Designing a minibinder for the response regulator DesR

The target is DesR, a NarL family two-component response regulator from Geodermatophilus sabuli.

Target sequence: MIRILLADDHPVLRHVLVPLIAEAGDMAVVAECESGDELLHEGLRVRPDVVLVDPELPGMDPLQASCELHEQLPRVRVLVHARCFSLVTFSRAQRLGAVGYLLKSDGLDDLPRRIRAVVGGATAWTPGAPAR

Starting binder sequence: MKRHSTAREVAELILRLVEAWEAGDEEEIRRLLADNGIDEDMIEIILSMFRKEGERIKRLFRRRA

Structure prediction before any mutation:
């Protein structure tokens, strides 16, 4: 069972994502948080396998919070889940040790596959695709 | 995102979105989301979710999964 911390401050998206992830059968959201401060606190408490993090969370910078969590819990994989592509954010994610960068606009049907891949040791660097 | 939305309010909104989706009424989906303070970028993401996963979303929220 892959244990996921969902760090996203959008209630509608979380309410859809949690059961969609659970339907995959081999993964579950074990905690949700809405800020970078909560991300670090909840991550240390639940010790997830993956943090799925929106880079635009309020409070402590969520990428920095994820980096600090990884330093304390080196098994944790940090997977960025962004609304749109940002080269600055993409580059920061790489420098701070994330294992992937996914776009919400690419849909949710591929998300379980990407999560499995990073747990298995792959990376998931999927920038916005060229047109179509 | 609504700063003060409760889990009940979010669940009720999703059920209304599912009803609009079943009716094929994407304009109603946009209106419901906008009325709840959801910005246009996120509205398009949610519409994309329904286009790709609408049957799955309907099943999850109609059956209490």
């Amino acid at each position: 069972m892959i244990r996921i911390l969902l760090a996203d401050d959008h209630p509608v998206l979380r309410h859809v994502l949690v059961p969609l992830i659970a339907e995959a059968g081999d993964m579950a959201v074990v905690a949700e948080c809405e800020s970078g401060d909560e991300l670090l606190h909840e991550g240390l408490r639940v010790r997830p396998d993956v943090v799925l993090v929106d880079p635009e969370l309020p409070g402590m910078d969520p990428l920095q919070a994820s980096c600090e969590l990884h330093e304390q819990l080196p098994r944790v994989r940090v997977l960025v889940h962004a609304r749109c592509f940002s080269l600055v954010t993409f580059s920061r994610a790489q420098r701070l040790g994330a294992v992937g960068y996914l776009l919400k606009s690419d849909g949710l049907d591929d998300l379980p596959r990407r999560i499995r891949a990073v747990v298995g040791g792959a990376t998931a660097w999927t920038p916005g695709a060229p047109a179509r | 995102m609504k700063r003060h939305s409760t889990a009940r309010e979010v669940a009720e909104l999703i059920l209304r979105l599912v009803e609009a989706w079943e009716a094929g009424d994407e304009e109603e989906i946009r209106r419901l989301l906008a009325d709840n303070g959801i910005d246009e970028d996120m509205i398009e993401i949610i519409l994309s979710m329904f286009r790709k996963e609408g049957e799955r979303i309907k099943r999850l929220f109609r059956r209490r999964a």

All structures and binding effects described here are predicted by computation, and none has been measured in a laboratory.

1. What does M42F+E53D+R56G+I57R do to the starting binder? Prediction: binding is greatly reduced, and no reliable complex emerges. In the parent sequence, M42 rests against target H10 and R83, R56 forms a salt bridge with target E23, and I57 covers target V16. Glycine cannot keep that bridge, and arginine brings charge to a nonpolar contact, so either could contribute.

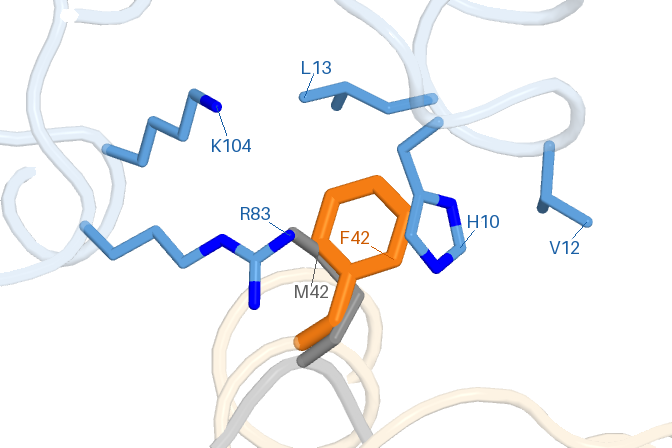
M42F overlaid on the parent's pose near target H10, R83 and K104, with the old side chain gray, the new one orange and target residues blue. The close-ups each come from a single predicted structure, whose polar contacts are dashed; a bond that most other predictions lack is treated as absent in the text.

2. How does K2W+V10F+I45W compare with the starting binder? Prediction: it comes out far behind, with an uncertain binding position. Binder V10 originally nestles against target P11, V12 and H15, and I45 against target R83 and K104. Large rings may not fit these spaces.

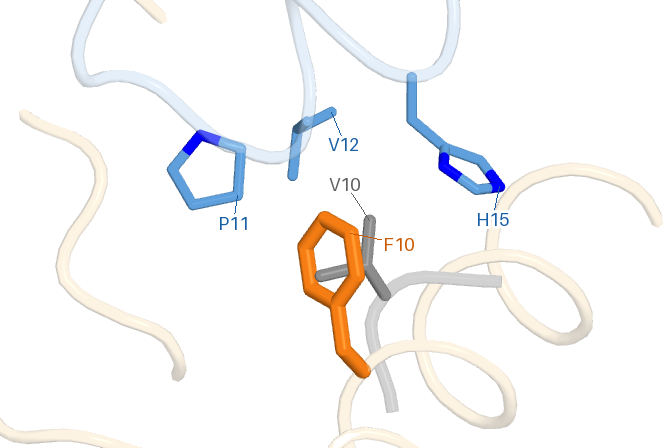
V10F overlaid on the parent's pose beside target P11, V12 and H15.

3. What follows from I38T+I46L+M49W? Prediction: affinity is higher, and this design becomes the parent sequence. Binder loop residue T38 adds a hydrogen bond to target H10, while L46 keeps the contact with target V12. On helix 3, W49 retains methionine's contacts with target L13, V16 and L108, reaches L17 and K104, and hydrogen-bonds to the K104 backbone. Pairing close packing with hydrogen bonds plausibly helps, though no single mutation can be credited.

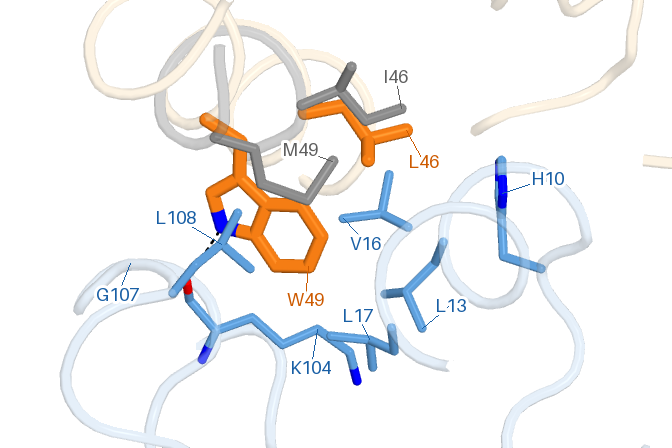
M49W and I46L among target H10, L13, V16, L17, K104 and L108.

4. Does V10I+D41T+L46F+R59P help or hurt? Prediction: it strongly impairs binding. Binder F46 extends from target V12 to H10 and L13, but binder M42 loses its hold on target H10, L13 and K104. Proline removes the R59 salt bridge to target E23 and may distort helix 3.

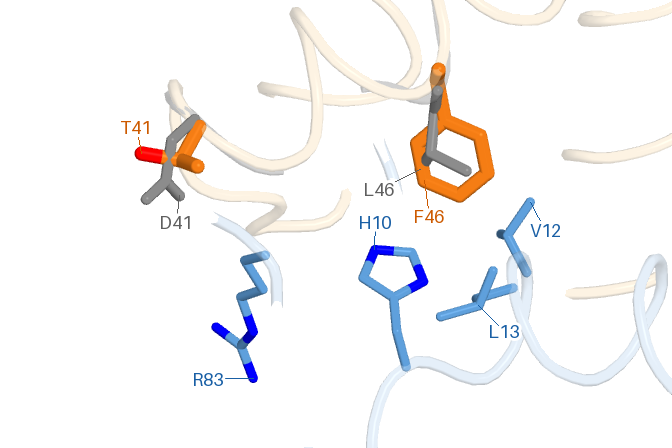
L46F and D41T with target H10, V12, L13 and R83.

5. What is the effect of L33Y+R59E+L60M+F61S? Prediction: the complex is greatly destabilized and cannot be modelled reliably. Serine removes the F61 ring that covered target V12, H15 and V16, and glutamate may repel target E23, formerly the partner of binder R59.

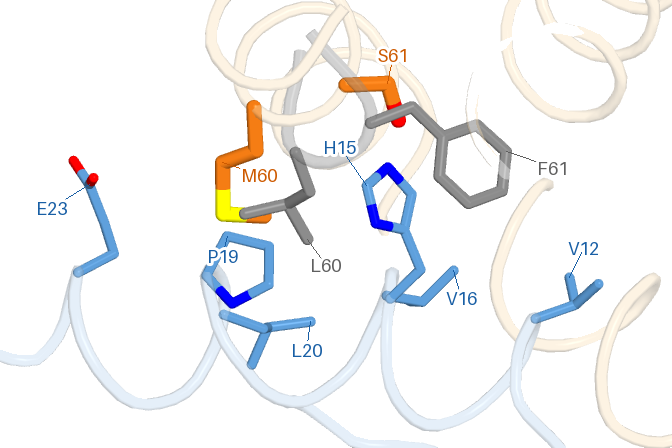
L60M and F61S near target V12, H15, V16, P19, L20 and E23.

6. How does L17H+M42D+I57L+R63V fare? Prediction: affinity is much lower, with no dependable docking. Binder L17 lay against target V12, and M42 against target H10, L13, R83 and K104. Burying polar replacements there is probably costly, even with basic residues nearby. Valine also cannot replace the R63 salt bridge to target E23.

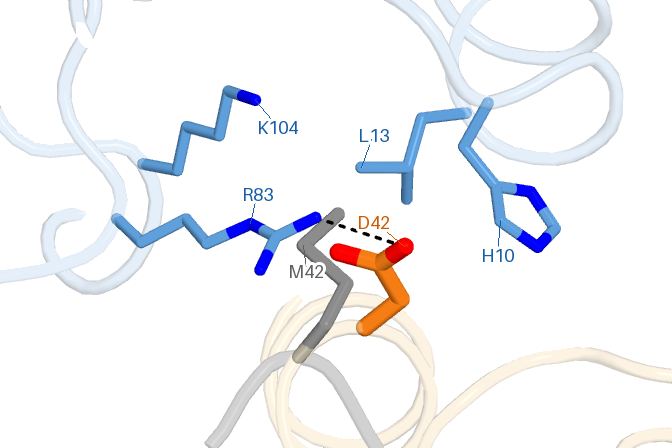
M42D with target H10, L13, R83 and K104.

7. What happens with L33Y+T38N+I45L+R64Y? Prediction: the design falls far behind, and its placement is unclear. In the parent sequence, T38 hydrogen-bonds to target H10, while R64 lies along target H15, V18 and P19 and pairs with E32. Disturbing either polar interaction could explain the drop.

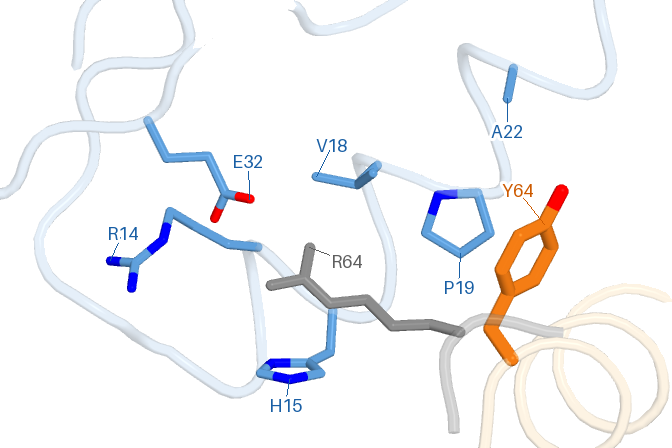
R64Y near target R14, H15, V18, P19 and E32.

8. Where does L33Q+I45V+L60M+R64L stand? Prediction: binding is sharply reduced, without a trustworthy arrangement of the chains. Leucine cannot supply the charge that binder R64 offered target E32, and methionine may fit target P19 and L20 differently from L60. Their effects cannot be separated.

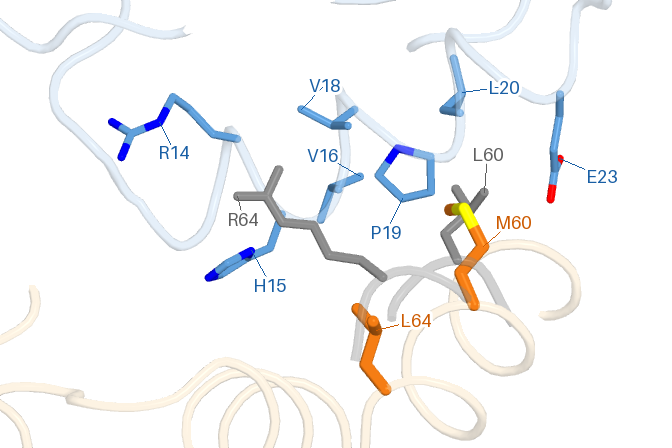
L60M and R64L beside target H15, V18, P19, L20 and E23.

9. How does binding respond to D41E+I45F+R59P+R63W? Prediction: affinity is lower. Binder F45 still meets target R83 and K104, and W63 finds target P19 and A22. However, the salt bridges from binder R59 and R63 to target E23 disappear, as does that from binder D39 to target R83. The added packing apparently does not compensate.

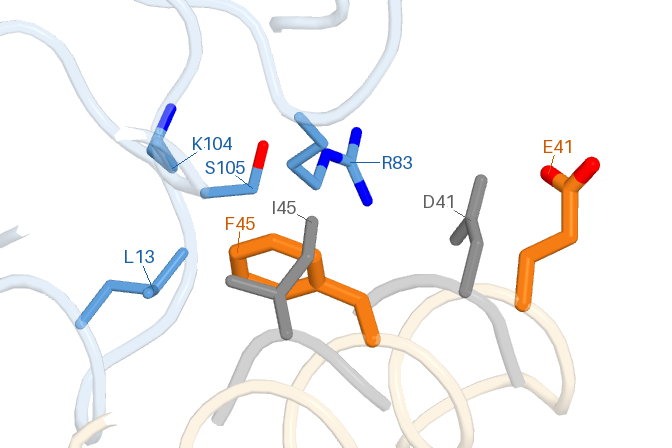
I45F and D41E with target L13, R83, K104 and S105.

10. What does V10W+D41R+I45Y+R64W do? Prediction: it severely destabilizes the complex, leaving the new contacts unknown. Binder positions 10 and 45 may be crowded, R41 may repel target R83, and W64 cannot form a salt bridge with target E32.

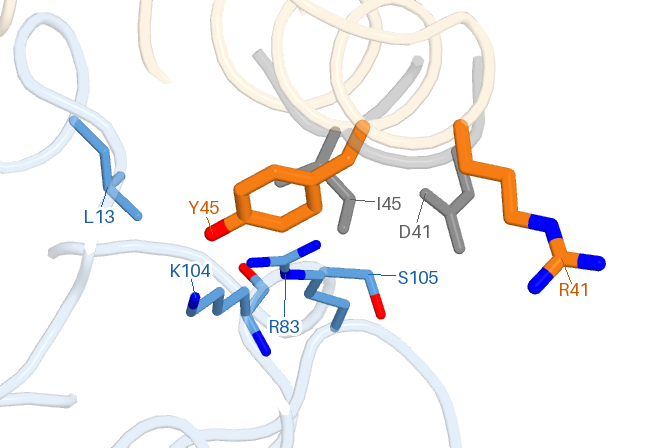
I45Y and D41R near target R83, K104 and S105.

11. How does V10M+D41E+I45W+F61I compare? Prediction: it lands far behind, with no well-defined binding position. Tryptophan may be too large where binder I45 met target R83 and K104, while isoleucine may cover target V12, H15 and V16 less well than F61.

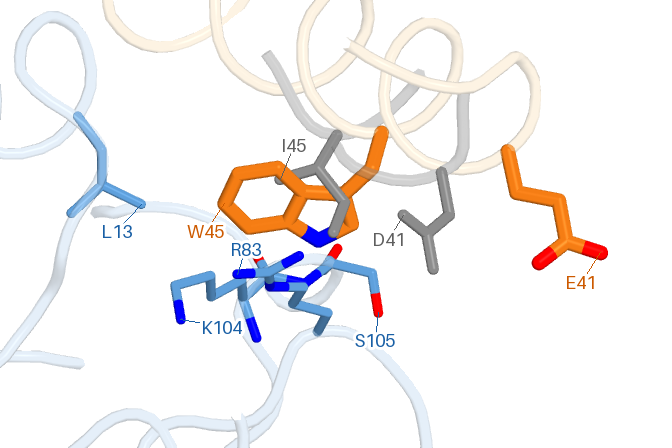
I45W and D41E overlaid on the parent's pose near target R83 and K104.

12. What results from M1K+D39N+I45V+E53G? Prediction: binding is reduced. Neutral N39 loses the salt bridge to target R83, and the shorter V45 keeps target K104 but no longer reaches R83. G53 gives up target L108 and may loosen helix 3, where binder I57 loses target V16 and binder R64 loses target V18 and E32.

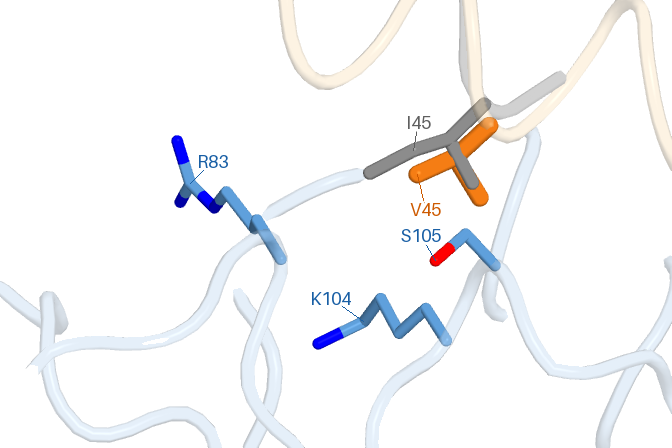
I45V beside target R83, K104 and S105.

13. Does M1S+V10L+M42V+R59K shift the balance? Prediction: binding is essentially unchanged. Binder V42 keeps target H10, L13 and R83 while losing K104. K59 drops the salt bridge to target E23, but binder D41 gains one with target R83, so gains and losses may cancel.

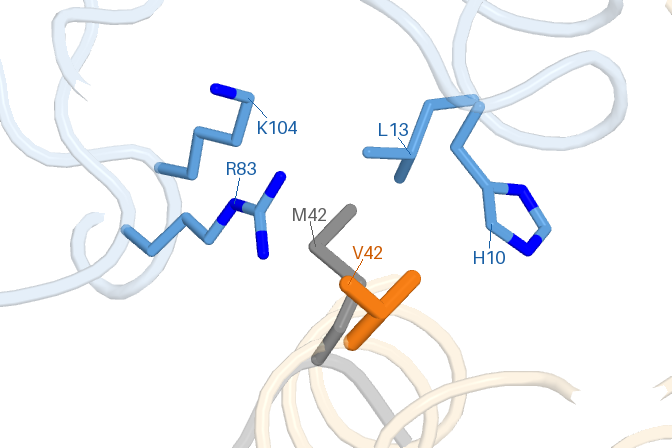
M42V among target H10, L13, R83 and K104.

14. What comes of D41Q+L46F+E53S+R59H? Prediction: affinity stays about level, and the parent sequence is kept. Binder Q41 settles against target R83 and C84, and H59 hydrogen-bonds to target E23 in place of a salt bridge. F46 gains target H10 and L13 as binder M42 loses H10. L46F can therefore be tolerated, suggesting that the drop in design 4 involves its companion mutations.

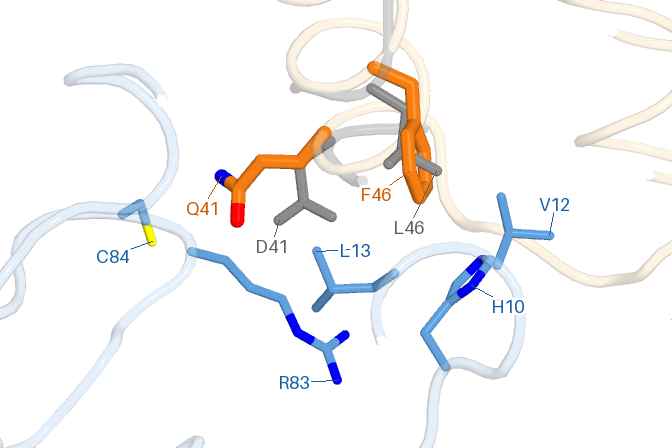
L46F and D41Q with target H10, V12, L13, R83 and C84.

15. How does K2V+V10L+W21Y+E53S fare? Prediction: binding is improved, making this the new parent sequence. Binder positions 2 and 21 have no lasting target contact before or after, and L10 keeps target P11 but loses H15. S53 only grazes target L108 and D109, but removes a negative charge near D109. Less repulsion may help, yet E53S also appears in design 14 without a net gain, so the contacts do not fully explain the result.

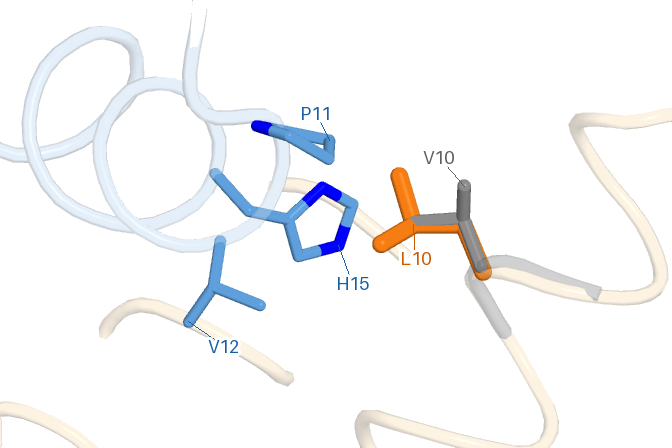
V10L beside target P11, V12 and H15.

16. What is the effect of L46I+K52R+R63K+R64F? Prediction: affinity is far lower. Binder R52 gains hydrogen bonds to the backbone of target S105 and D106, and K63 still pairs with target E23. F64, however, touches only target H15, giving up V18, P19, the E32 salt bridge and a hydrogen bond to the R14 backbone. That loss is a plausible cause, though it is not isolated.

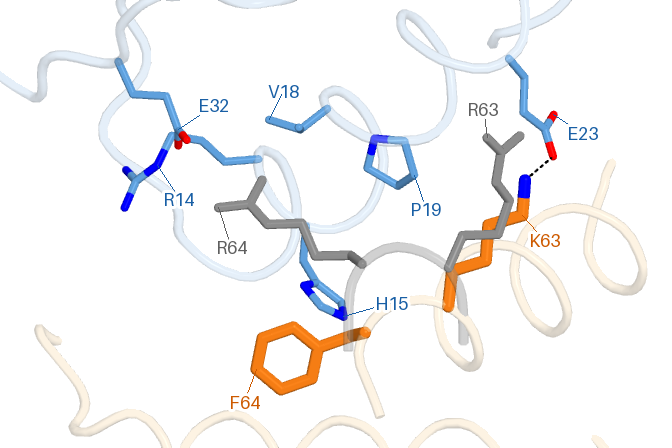
R64F and R63K near target R14, H15, V18, P19, E23 and E32.

The best design overall is design 15, which carries K2V+V10L+W21Y+I38T+I46L+M49W+E53S and comes out far ahead of the starting binder in the prediction.

Final sequence: MVRHSTARELAELILRLVEAYEAGDEEEIRRLLADNGTDEDMIEILLSWFRKSGERIKRLFRRRA

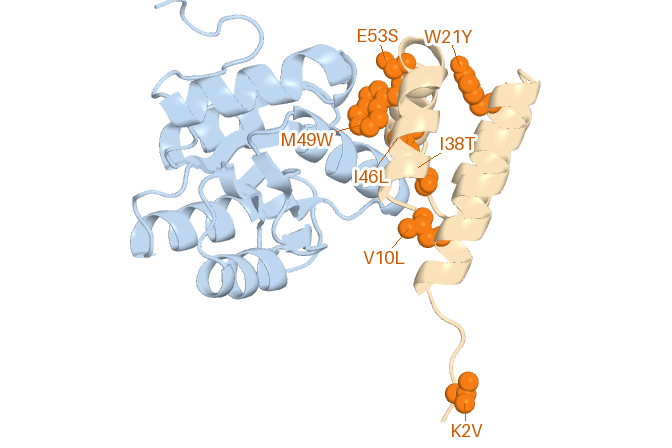
The final complex, with the target pale blue, the binder pale orange and side chains that differ from the start as orange spheres.

The predictions favor a binder with a nonpolar center. Binder W49 covers target L13, V16, L17 and L108 and bonds to the K104 backbone. Binder L13, I14 and L17 surround target V12, while binder I57, L60 and F61 cover the target helix from H15 to L20. Moderately sized aliphatic side chains suit binder positions 10, 42 and 45.

Around that center, they favor matched polar partners: binder T38 for target H10, D39 for target R83, R56 and R63 for target E23, and R64 for target E32, with a neutral serine acceptable at binder position 53 near target D109. Because every design combines mutations, the cautions are inferences. Predicted binding falls in designs with aromatic rings at binder positions 10 or 45, charge at 42 or 57, proline or glycine introduced into helix 3, or replacements for F61 or R64.